# A nanobody interface on a bacterial Rrf2 family regulator

## The target surface

The binder covers a largely helical surface of a bacterial Rrf2 family transcriptional regulator. A cluster of charged side chains lies between a leucine-bearing patch of loops and a helix rich in small, nonpolar residues. All structures here are computed, as is every judgment that an edit strengthens, weakens or maintains binding.

Target sequence: MKLTRAGEYGIRGMLYLAMQPKDRVTLLSDISNTQNIPESYLSKIFQILTKAGLVRSHRGFKGGYTLGLPPEEITIKDIIEGIEGPIALNRCAMEESLCSEDTGCRIQDVWKDAQNAMVGVLAGTTLANLVEKSLSGGS

Starting nanobody: QVQLQESGGGLVQAGGSLRLSCKASGIILSKYRNTWYRQAPGKERELVALIDRDDTTYTVDSVKGRFTISRDNVQNTVYLEMNNLKPEDTAVYYCNARDRVENIAYWGQGTQVTVSS

This is the structural model for those sequences.
Amino acid sequence: MKLTRAGEYGIRGMLYLAMQPKDRVTLLSDISNTQNIPESYLSKIFQILTKAGLVRSHRGFKGGYTLGLPPEEITIKDIIEGIEGPIALNRCAMEESLCSEDTGCRIQDVWKDAQNAMVGVLAGTTLANLVEKSLSGGS
Amino acid sequence: QVQLQESGGGLVQAGGSLRLSCKASGIILSKYRNTWYRQAPGKERELVALIDRDDTTYTVDSVKGRFTISRDNVQNTVYLEMNNLKPEDTAVYYCNARDRVENIAYWGQGTQVTVSS
Repeated sequence: MKLTRAGEYGIRGMLYLAMQPKDRVTLLSDISNTQNIPESYLSKIFQILTKAGLVRSHRGFKGGYTLGLPPEEITIKDIIEGIEGPIALNRCAMEESLCSEDTGCRIQDVWKDAQNAMVGVLAGTTLANLVEKSLSGGS
Repeated sequence: QVQLQESGGGLVQAGGSLRLSCKASGIILSKYRNTWYRQAPGKERELVALIDRDDTTYTVDSVKGRFTISRDNVQNTVYLEMNNLKPEDTAVYYCNARDRVENIAYWGQGTQVTVSS
């Protein structure tokens, strides 16, 4: 798995939203300025996040957004997969048909176990967890 | 009509075991992320364990090694096997099925788990 710039910016942008007062509509320009992310690029990322149901856009606000779900229900896995698609270590862990030979199929369980461990951590890490960690352990 | 029905809660002594079930009707659970949440009195609801559409599972650190989530697609039921229960596990446990793309979430009514010392 390789996290792109879009994935990184998406996580940082959504964490910023999660740290705002509940139900405050946050301007994309504010996220852009505080996170040092080009606003046009951030706009493209947030359009993707909107289609994934992770943020909601608000008409009448100049590029205003809120979280689409409570922060305790949004995981890092959700954000990455919303922007980048399904997470996989390699093709063999992703598609069983690519490991048709007996020798290759014997190692497939190891790859699937490694992928499940990595994805499990991402799926169990919520925005709420990250907000708590930032407030208590920030440096 | 969609319904999630939790069962298997109750009163148990510390060190004991329970198995929670969440049977669904009106949806196919494997097409959703299935999550067990719990809420103790005076506390916020917290994630306990999940099983995703791709069969990825996760349990939070506080219950890792003691709780196991699984799904039976034939019975359309998700389970939470809880072993070595502790008084701090006392809470109402909720089953959830979520499709974030359609912005759809279904919740069960909750089942009480009480662990006495």

Numbering runs sequentially along each chain, without an antibody scheme. Each variant is built on, and compared with, the best design so far, called the working design.

At the start, binder R33 forms a salt bridge with target D78, binder D52 and D54 pair with target K77, and binder R45 and R98 reach the target's acidic E73. CDR2 lies along the target's V119 to G124, while CDR3 extends toward its L54 and L69.

## CDR2 and CDR3 around the site

The predicted affinity of the R53K variant comes out about even with the working design, and the edit is not kept. Neither arginine nor lysine at this CDR2 position makes steady contact with the target, and the exchange preserves the positive charge.

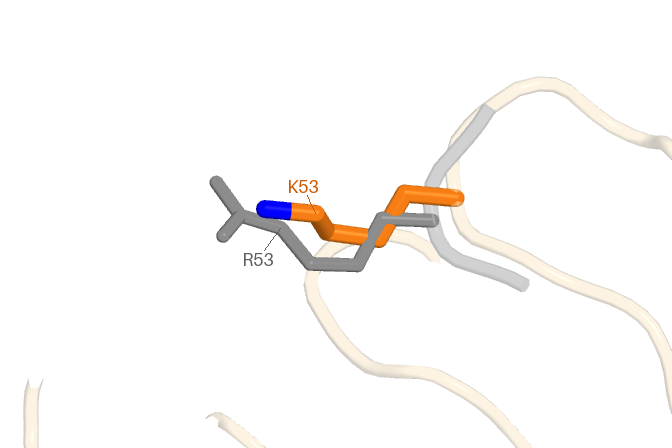
Binder edit R53K, with no target residue near enough to draw; close-ups show old side chains in gray, new ones in orange and target residues in blue. These views use one predicted model apiece and draw its polar contacts as dashes; some don't hold up in repeat predictions, and the text doesn't count them.

The R100Q variant, edited in CDR3, is predicted to bind less strongly and is set aside. Binder R100 rests against target L54 and D78, forming both a salt bridge and a backbone hydrogen bond with the latter. The variant cannot be placed reliably on the target. Glutamine may fall short because it offers neither the charge nor much nonpolar surface.

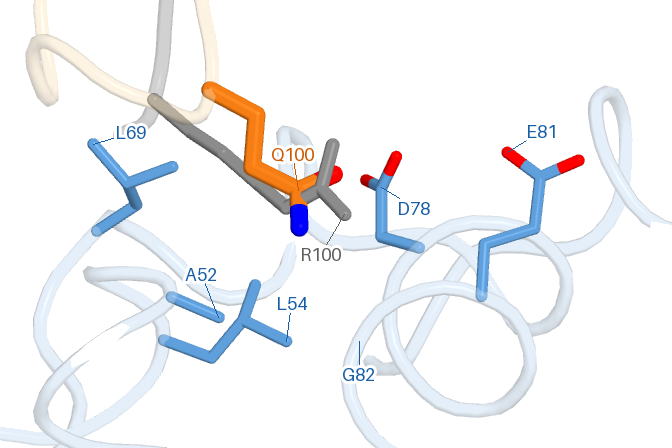
Binder edit R100Q with target A52, L54, L69, D78, E81 and G82.

With Y58W, R100L and N103E together, modelled binding is essentially unchanged, so the working design stays. Binder W58 keeps the tyrosine's contacts with target G120 and G124 but loses V121. Binder L100 lies against target L54, L69 and D78, while E103 only grazes target G53 and R56, giving up the asparagine's hydrogen bond to R56. Binder R98 leaves target L69 and moves its salt bridge from target E73 to D78, gaining a hydrogen bond to the E73 backbone. Position 100 can evidently do without charge, at least when a neighbor takes over the pairing.

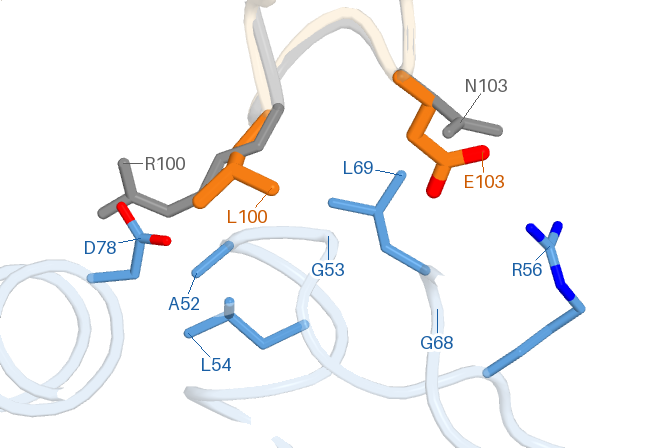
Binder edits R100L and N103E with target residues including L54, R56, L69 and D78.

## The charged cluster and the CDR3 tip

For R33H in CDR1, the computed verdict is strongly unfavorable, and arginine stays. Binder R33 pairs with target D78, despite lying near the like charge of target K77. Histidine is shorter and mostly neutral, so it probably cannot sustain that salt bridge, and no dependable binding position emerges.

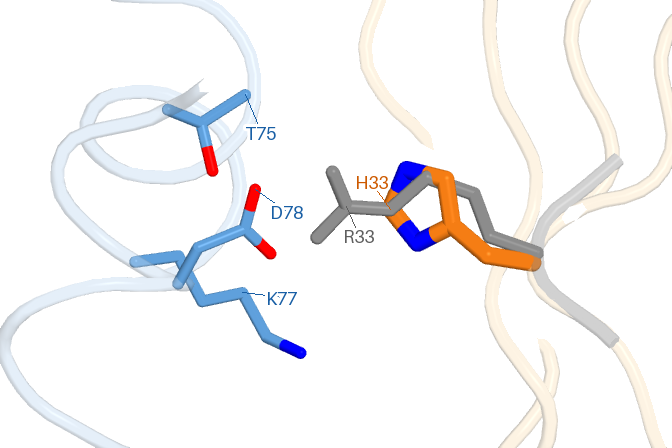
Binder edit R33H, overlaid on the earlier pose, with target T75, K77 and D78.

The V101T variant comes out behind in predicted affinity and is dropped. Binder V101, in CDR3, only brushes target K51 and A52, yet replacing one methyl group with a hydroxyl leaves the complex uncertain. Such light contacts do not explain the loss.

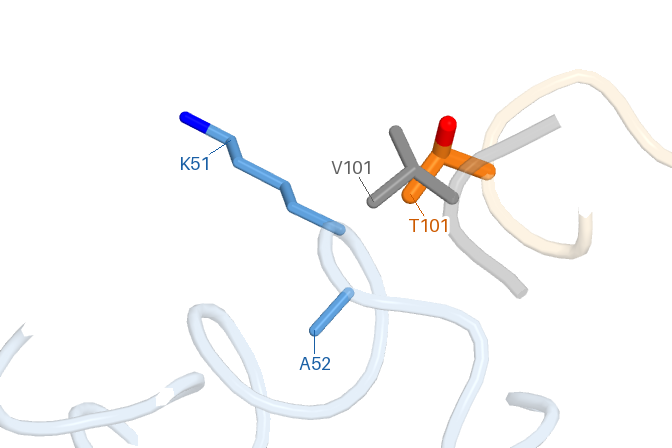
Binder edit V101T with target K51 and A52.

## CDR2 and the nonpolar helix

The Y58R variant is predicted to bind more strongly and becomes the working design. Binder Y58 lies over target G120, V121 and G124, whereas the arginine meets target G124 and T126, and the whole nanobody shifts. Binder R33 moves clear of target K77 and gains a hydrogen bond to the backbone of target E73. In the framework, Y37 now touches and hydrogen-bonds to E73, while R45 loses its salt bridges to target E72 and E73. The benefit may come from this repositioning, since the new arginine forms no salt bridge itself.

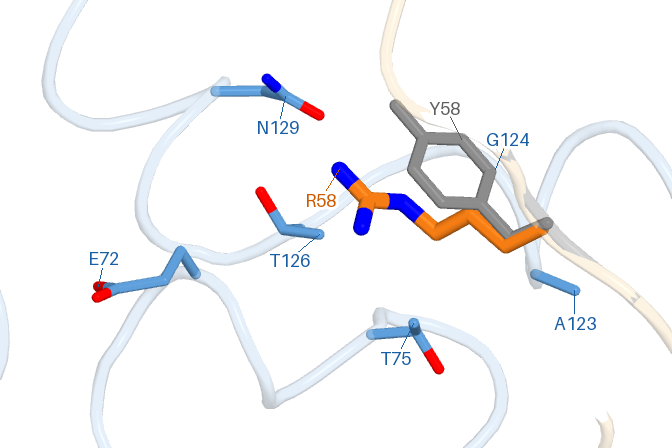
Binder edit Y58R, with the old binder overlaid on the new pose, near target A123, G124, T126 and N129.

With T56F, R58Y and N96S, modelled binding improves, and all three edits carry forward. In the shifted pose, binder T56 touches only target K77. Phenylalanine keeps that contact and spreads across target N116, V119, G120 and A123, where small side chains leave room for a flat ring. The restored binder Y58 meets target G124 and T126 just as the arginine did, and CDR3 position 96 has no steady contact before or after. F56 is the likeliest contributor, although this variant does not isolate it.

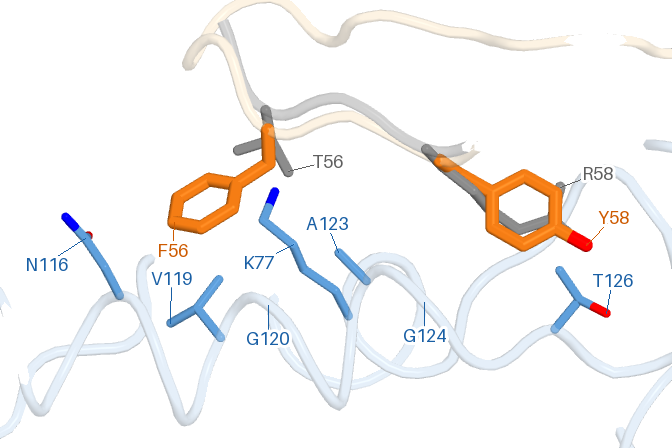
Binder edits R58Y and T56F with target K77, N116, V119, G120, A123, G124 and T126.

## The leucine patch and neighboring charges

For R100I, V101P and E102R, the computed verdict is strongly unfavorable, and none is kept. In the working design, binder R100 contacts target G53, L54 and L69, hydrogen-bonds to the backbone of target A52 and pairs with target D78. Binder V101 rests on A52, and E102 has no steady partner. The variant yields no trustworthy complex. It removes a salt bridge, stiffens CDR3 and reverses a charge at once, so the cause cannot be assigned.

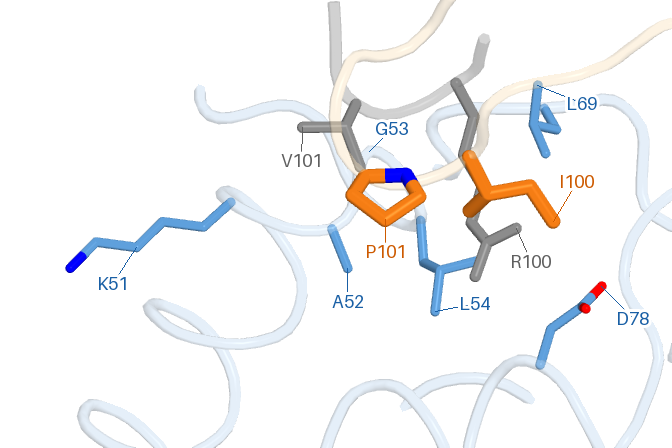
Binder edits R100I and V101P with target K51, A52, G53, L54, L69 and D78.

The predicted affinity of the R33W, D52F and N103K variant falls far behind, and the working design stands. Binder R33 engages target D78 and the E73 backbone, binder D52 sits near the like charge of D78, and binder N103 skims target R56. The variant's placement is unresolved. Any relief from removing D52 is plausibly outweighed by losing the arginine and crowding a charged area with aromatic rings. K103 could also repel target R56.

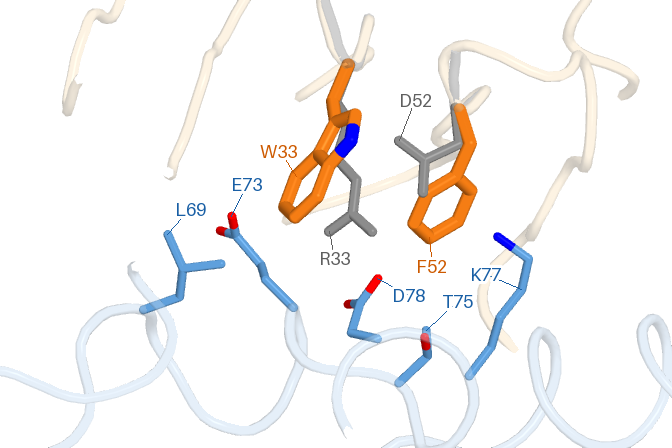
Binder edits R33W and D52F, overlaid on the earlier pose, with target L69, E73, T75, K77 and D78.

The variant carrying D54S, Y58R and R100N is expected to bind far less strongly and is discarded. Binder D54 pairs with target K77, though it is also near target E81, and binder Y58 covers target G124 and T126. No convincing arrangement is found after the edits. Because arginine at 58 was helpful earlier, suspicion falls more on serine and asparagine, which cannot form the salt bridges of binder D54 and R100.

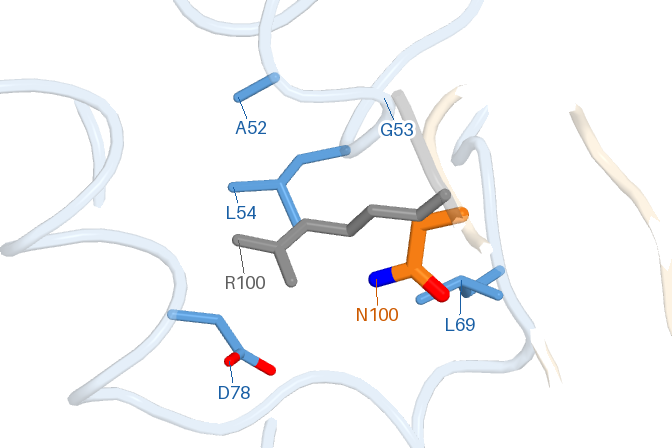
Binder edit R100N with target A52, G53, L54, L69 and D78.

With V101P alone, modelled binding deteriorates sharply, so valine remains. Binder V101 contacts target A52, and the proline variant has no well-defined position on the target. Proline restricts the backbone and removes an amide hydrogen, which may disturb how this CDR3 presents the adjacent R100.

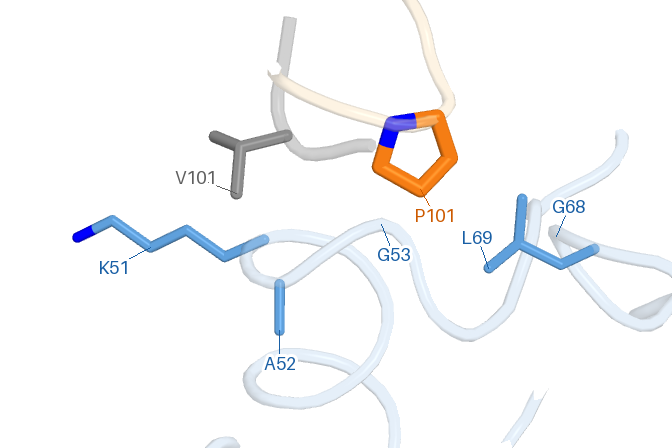
Binder edit V101P, overlaid on the earlier pose, with target K51, A52, G53, G68 and L69.

For D54N, R100Y and N103M, the computed verdict is strongly unfavorable, and the set is dropped. The edits remove the charges that pair binder D54 with target K77 and binder R100 with target D78, and they replace the asparagine beside target R56. The resulting complex is too uncertain to read. Lost charge pairing is a plausible cause, and tyrosine may also be too bulky for the leucine patch.

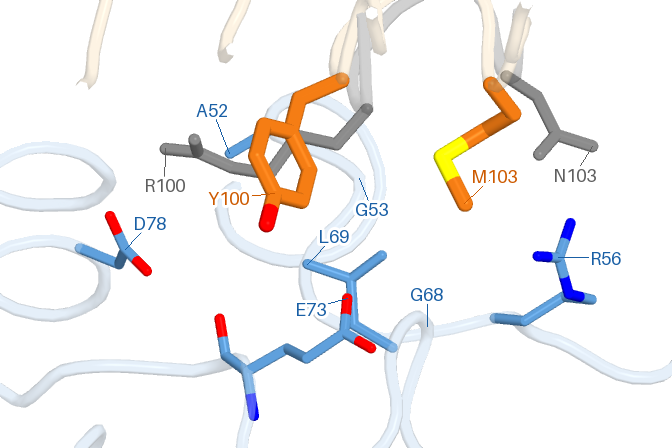
Binder edits R100Y and N103M, overlaid on the earlier pose, with target residues including A52, R56, L69 and D78.

## The CDR2 turn and CDR3 together

The D55G, R100I and V101P variant comes out ahead in predicted affinity and becomes the working design. Binder I100 keeps nonpolar contact with target G53 and L69, giving up the arginine's interactions with target A52, L54 and D78. Binder P101 rests on A52 as valine did. Position 55 has no steady target contact as either aspartate or glycine.

The same CDR3 pair fared much worse when accompanied by E102R, as did the proline alone, so context matters. Isoleucine may suit the stiffened loop better than arginine, and glycine may ease the CDR2 turn, but neither effect is isolated.

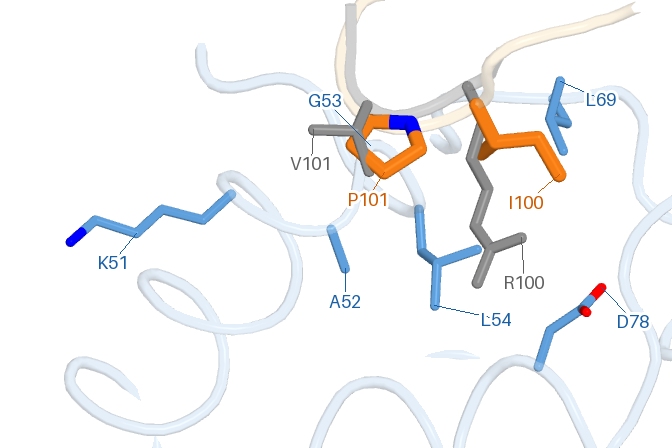
Binder edits R100I and V101P with target K51, A52, G53, L54, L69 and D78.

The R53K variant of this design is predicted to bind more strongly, and lysine is retained. Binder position 53 still makes no steady target contact. Elsewhere, framework L47 gains contact with target E72, and binder D52 no longer sits close to the like charge of target D78. Since this edit was neutral in the starting design, its effect is probably indirect and dependent on the surrounding sequence.

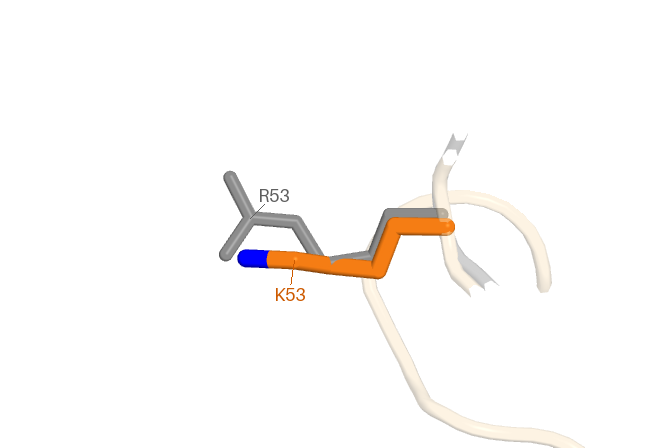
Binder edit R53K, with no target residue near enough to draw.

With F56S, P101V and N103D, modelled binding weakens greatly, and the edits are not kept. Binder P101 touches target A52 and binder N103 grazes target R56, while binder F56 spans target K77 and the helix from N116 to A123. The variant cannot be positioned with confidence. Serine is too small to cover that surface, which is a likely explanation, though the CDR3 edits may contribute.

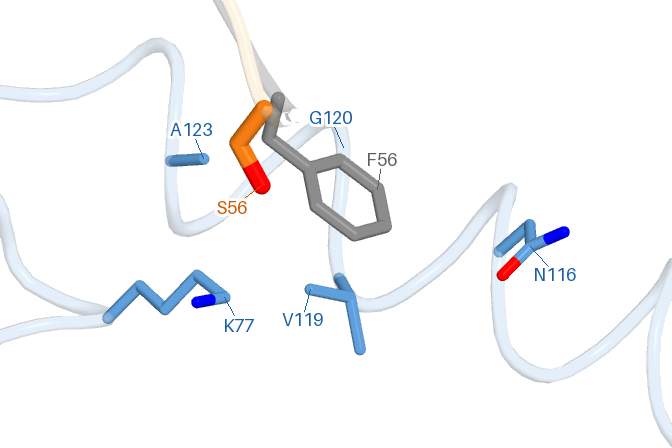
Binder edit F56S, overlaid on the earlier pose, with target K77, N116, V119, G120 and A123.

## CDR1 and the acidic residues

For R33L, the computed verdict is strongly unfavorable, and arginine stays. A leucine side chain can supply neither the salt bridge to target D78 nor the hydrogen bond to the target E73 backbone, and the binding geometry becomes uncertain. Together with the histidine result, this suggests a need for both reach and positive charge.

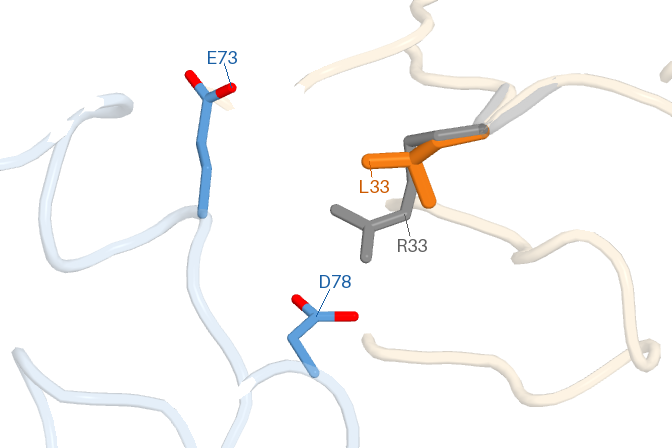
Binder edit R33L, overlaid on the earlier pose, with target E73 and D78.

The predicted affinity of the R33I, D52V and Y58F variant lies far below that of the working design, which is retained. Binder D52 now pairs with target K77, so the first two edits remove salt bridges to adjacent target residues, D78 and K77. The third takes the hydroxyl from the ring over target G124 and T126. No reliable complex results, and the lost arginine could suffice to explain this.

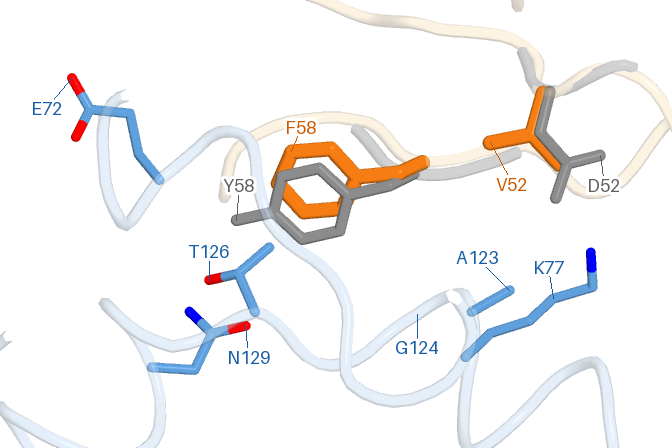
Binder edits Y58F and D52V, overlaid on the earlier pose, with target residues including K77, G124 and T126.

The variant with R33L, I100V and N103D is expected to bind far less strongly and is set aside. Besides losing R33, it shortens the binder side chain against target G53 and L69 and places an acid near target R56. Its orientation is again unclear. R33L alone already causes a large loss, so little can be learned about the other edits.

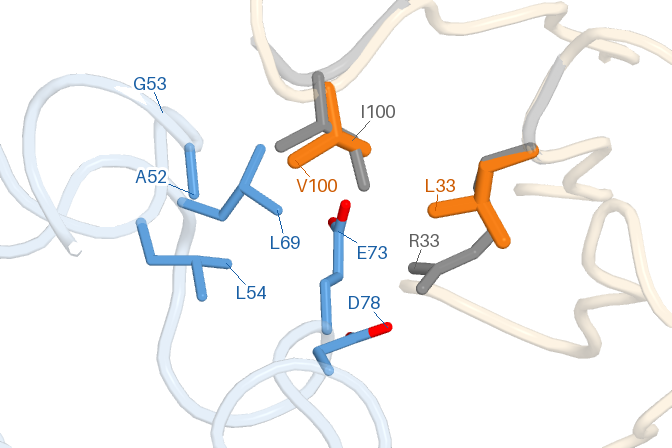
Binder edits I100V and R33L, overlaid on the earlier pose, with target residues including L69, E73 and D78.

## The assembled interface

The best design overall carries R53K, D55G, T56F, N96S, R100I and V101P. It is predicted to bind far more strongly than the starting nanobody, with a confidently modelled interface.

Final sequence: QVQLQESGGGLVQAGGSLRLSCKASGIILSKYRNTWYRQAPGKERELVALIDKDGFTYTVDSVKGRFTISRDNVQNTVYLEMNNLKPEDTAVYYCSARDIPENIAYWGQGTQVTVSS

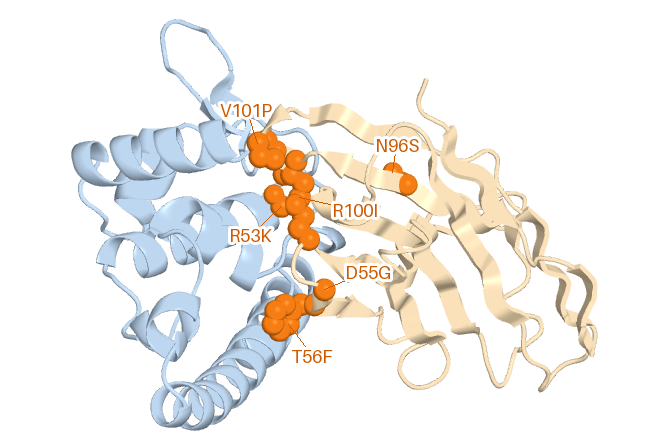
The whole final complex, with the target in pale blue, the binder in pale orange and side chains that differ from the start as orange spheres.

The predictions favor complementary charges at the center of this surface and nonpolar contacts on either side. The clearest preference is for arginine at binder position 33, engaging target D78 and the E73 backbone. Binder D52 and D54 supply acids for target K77, although their value is tested only in combinations. Framework Y37 hydrogen-bonds to target E73, and L47 lies against target E72 and E73.

On the helix side, the favored design places a broad aromatic ring at binder position 56, over target V119, G120 and A123. Tyrosine or arginine at binder position 58 can cover target G124 and T126. On the loop side, binder R98 and I100 meet target L69, and P101 rests on target A52. Position 100 accommodates arginine or, with suitable accompanying edits, leucine or isoleucine.

The predictions argue against replacing R33, putting short polar side chains at 100 or threonine at 101, and adopting edit sets that shrink F56 or neutralize the CDR2 acids. Proline at 101 is favored only alongside I100 and G55, and lysine at 53 helps only in that later background, so neither should be assumed to transfer on its own.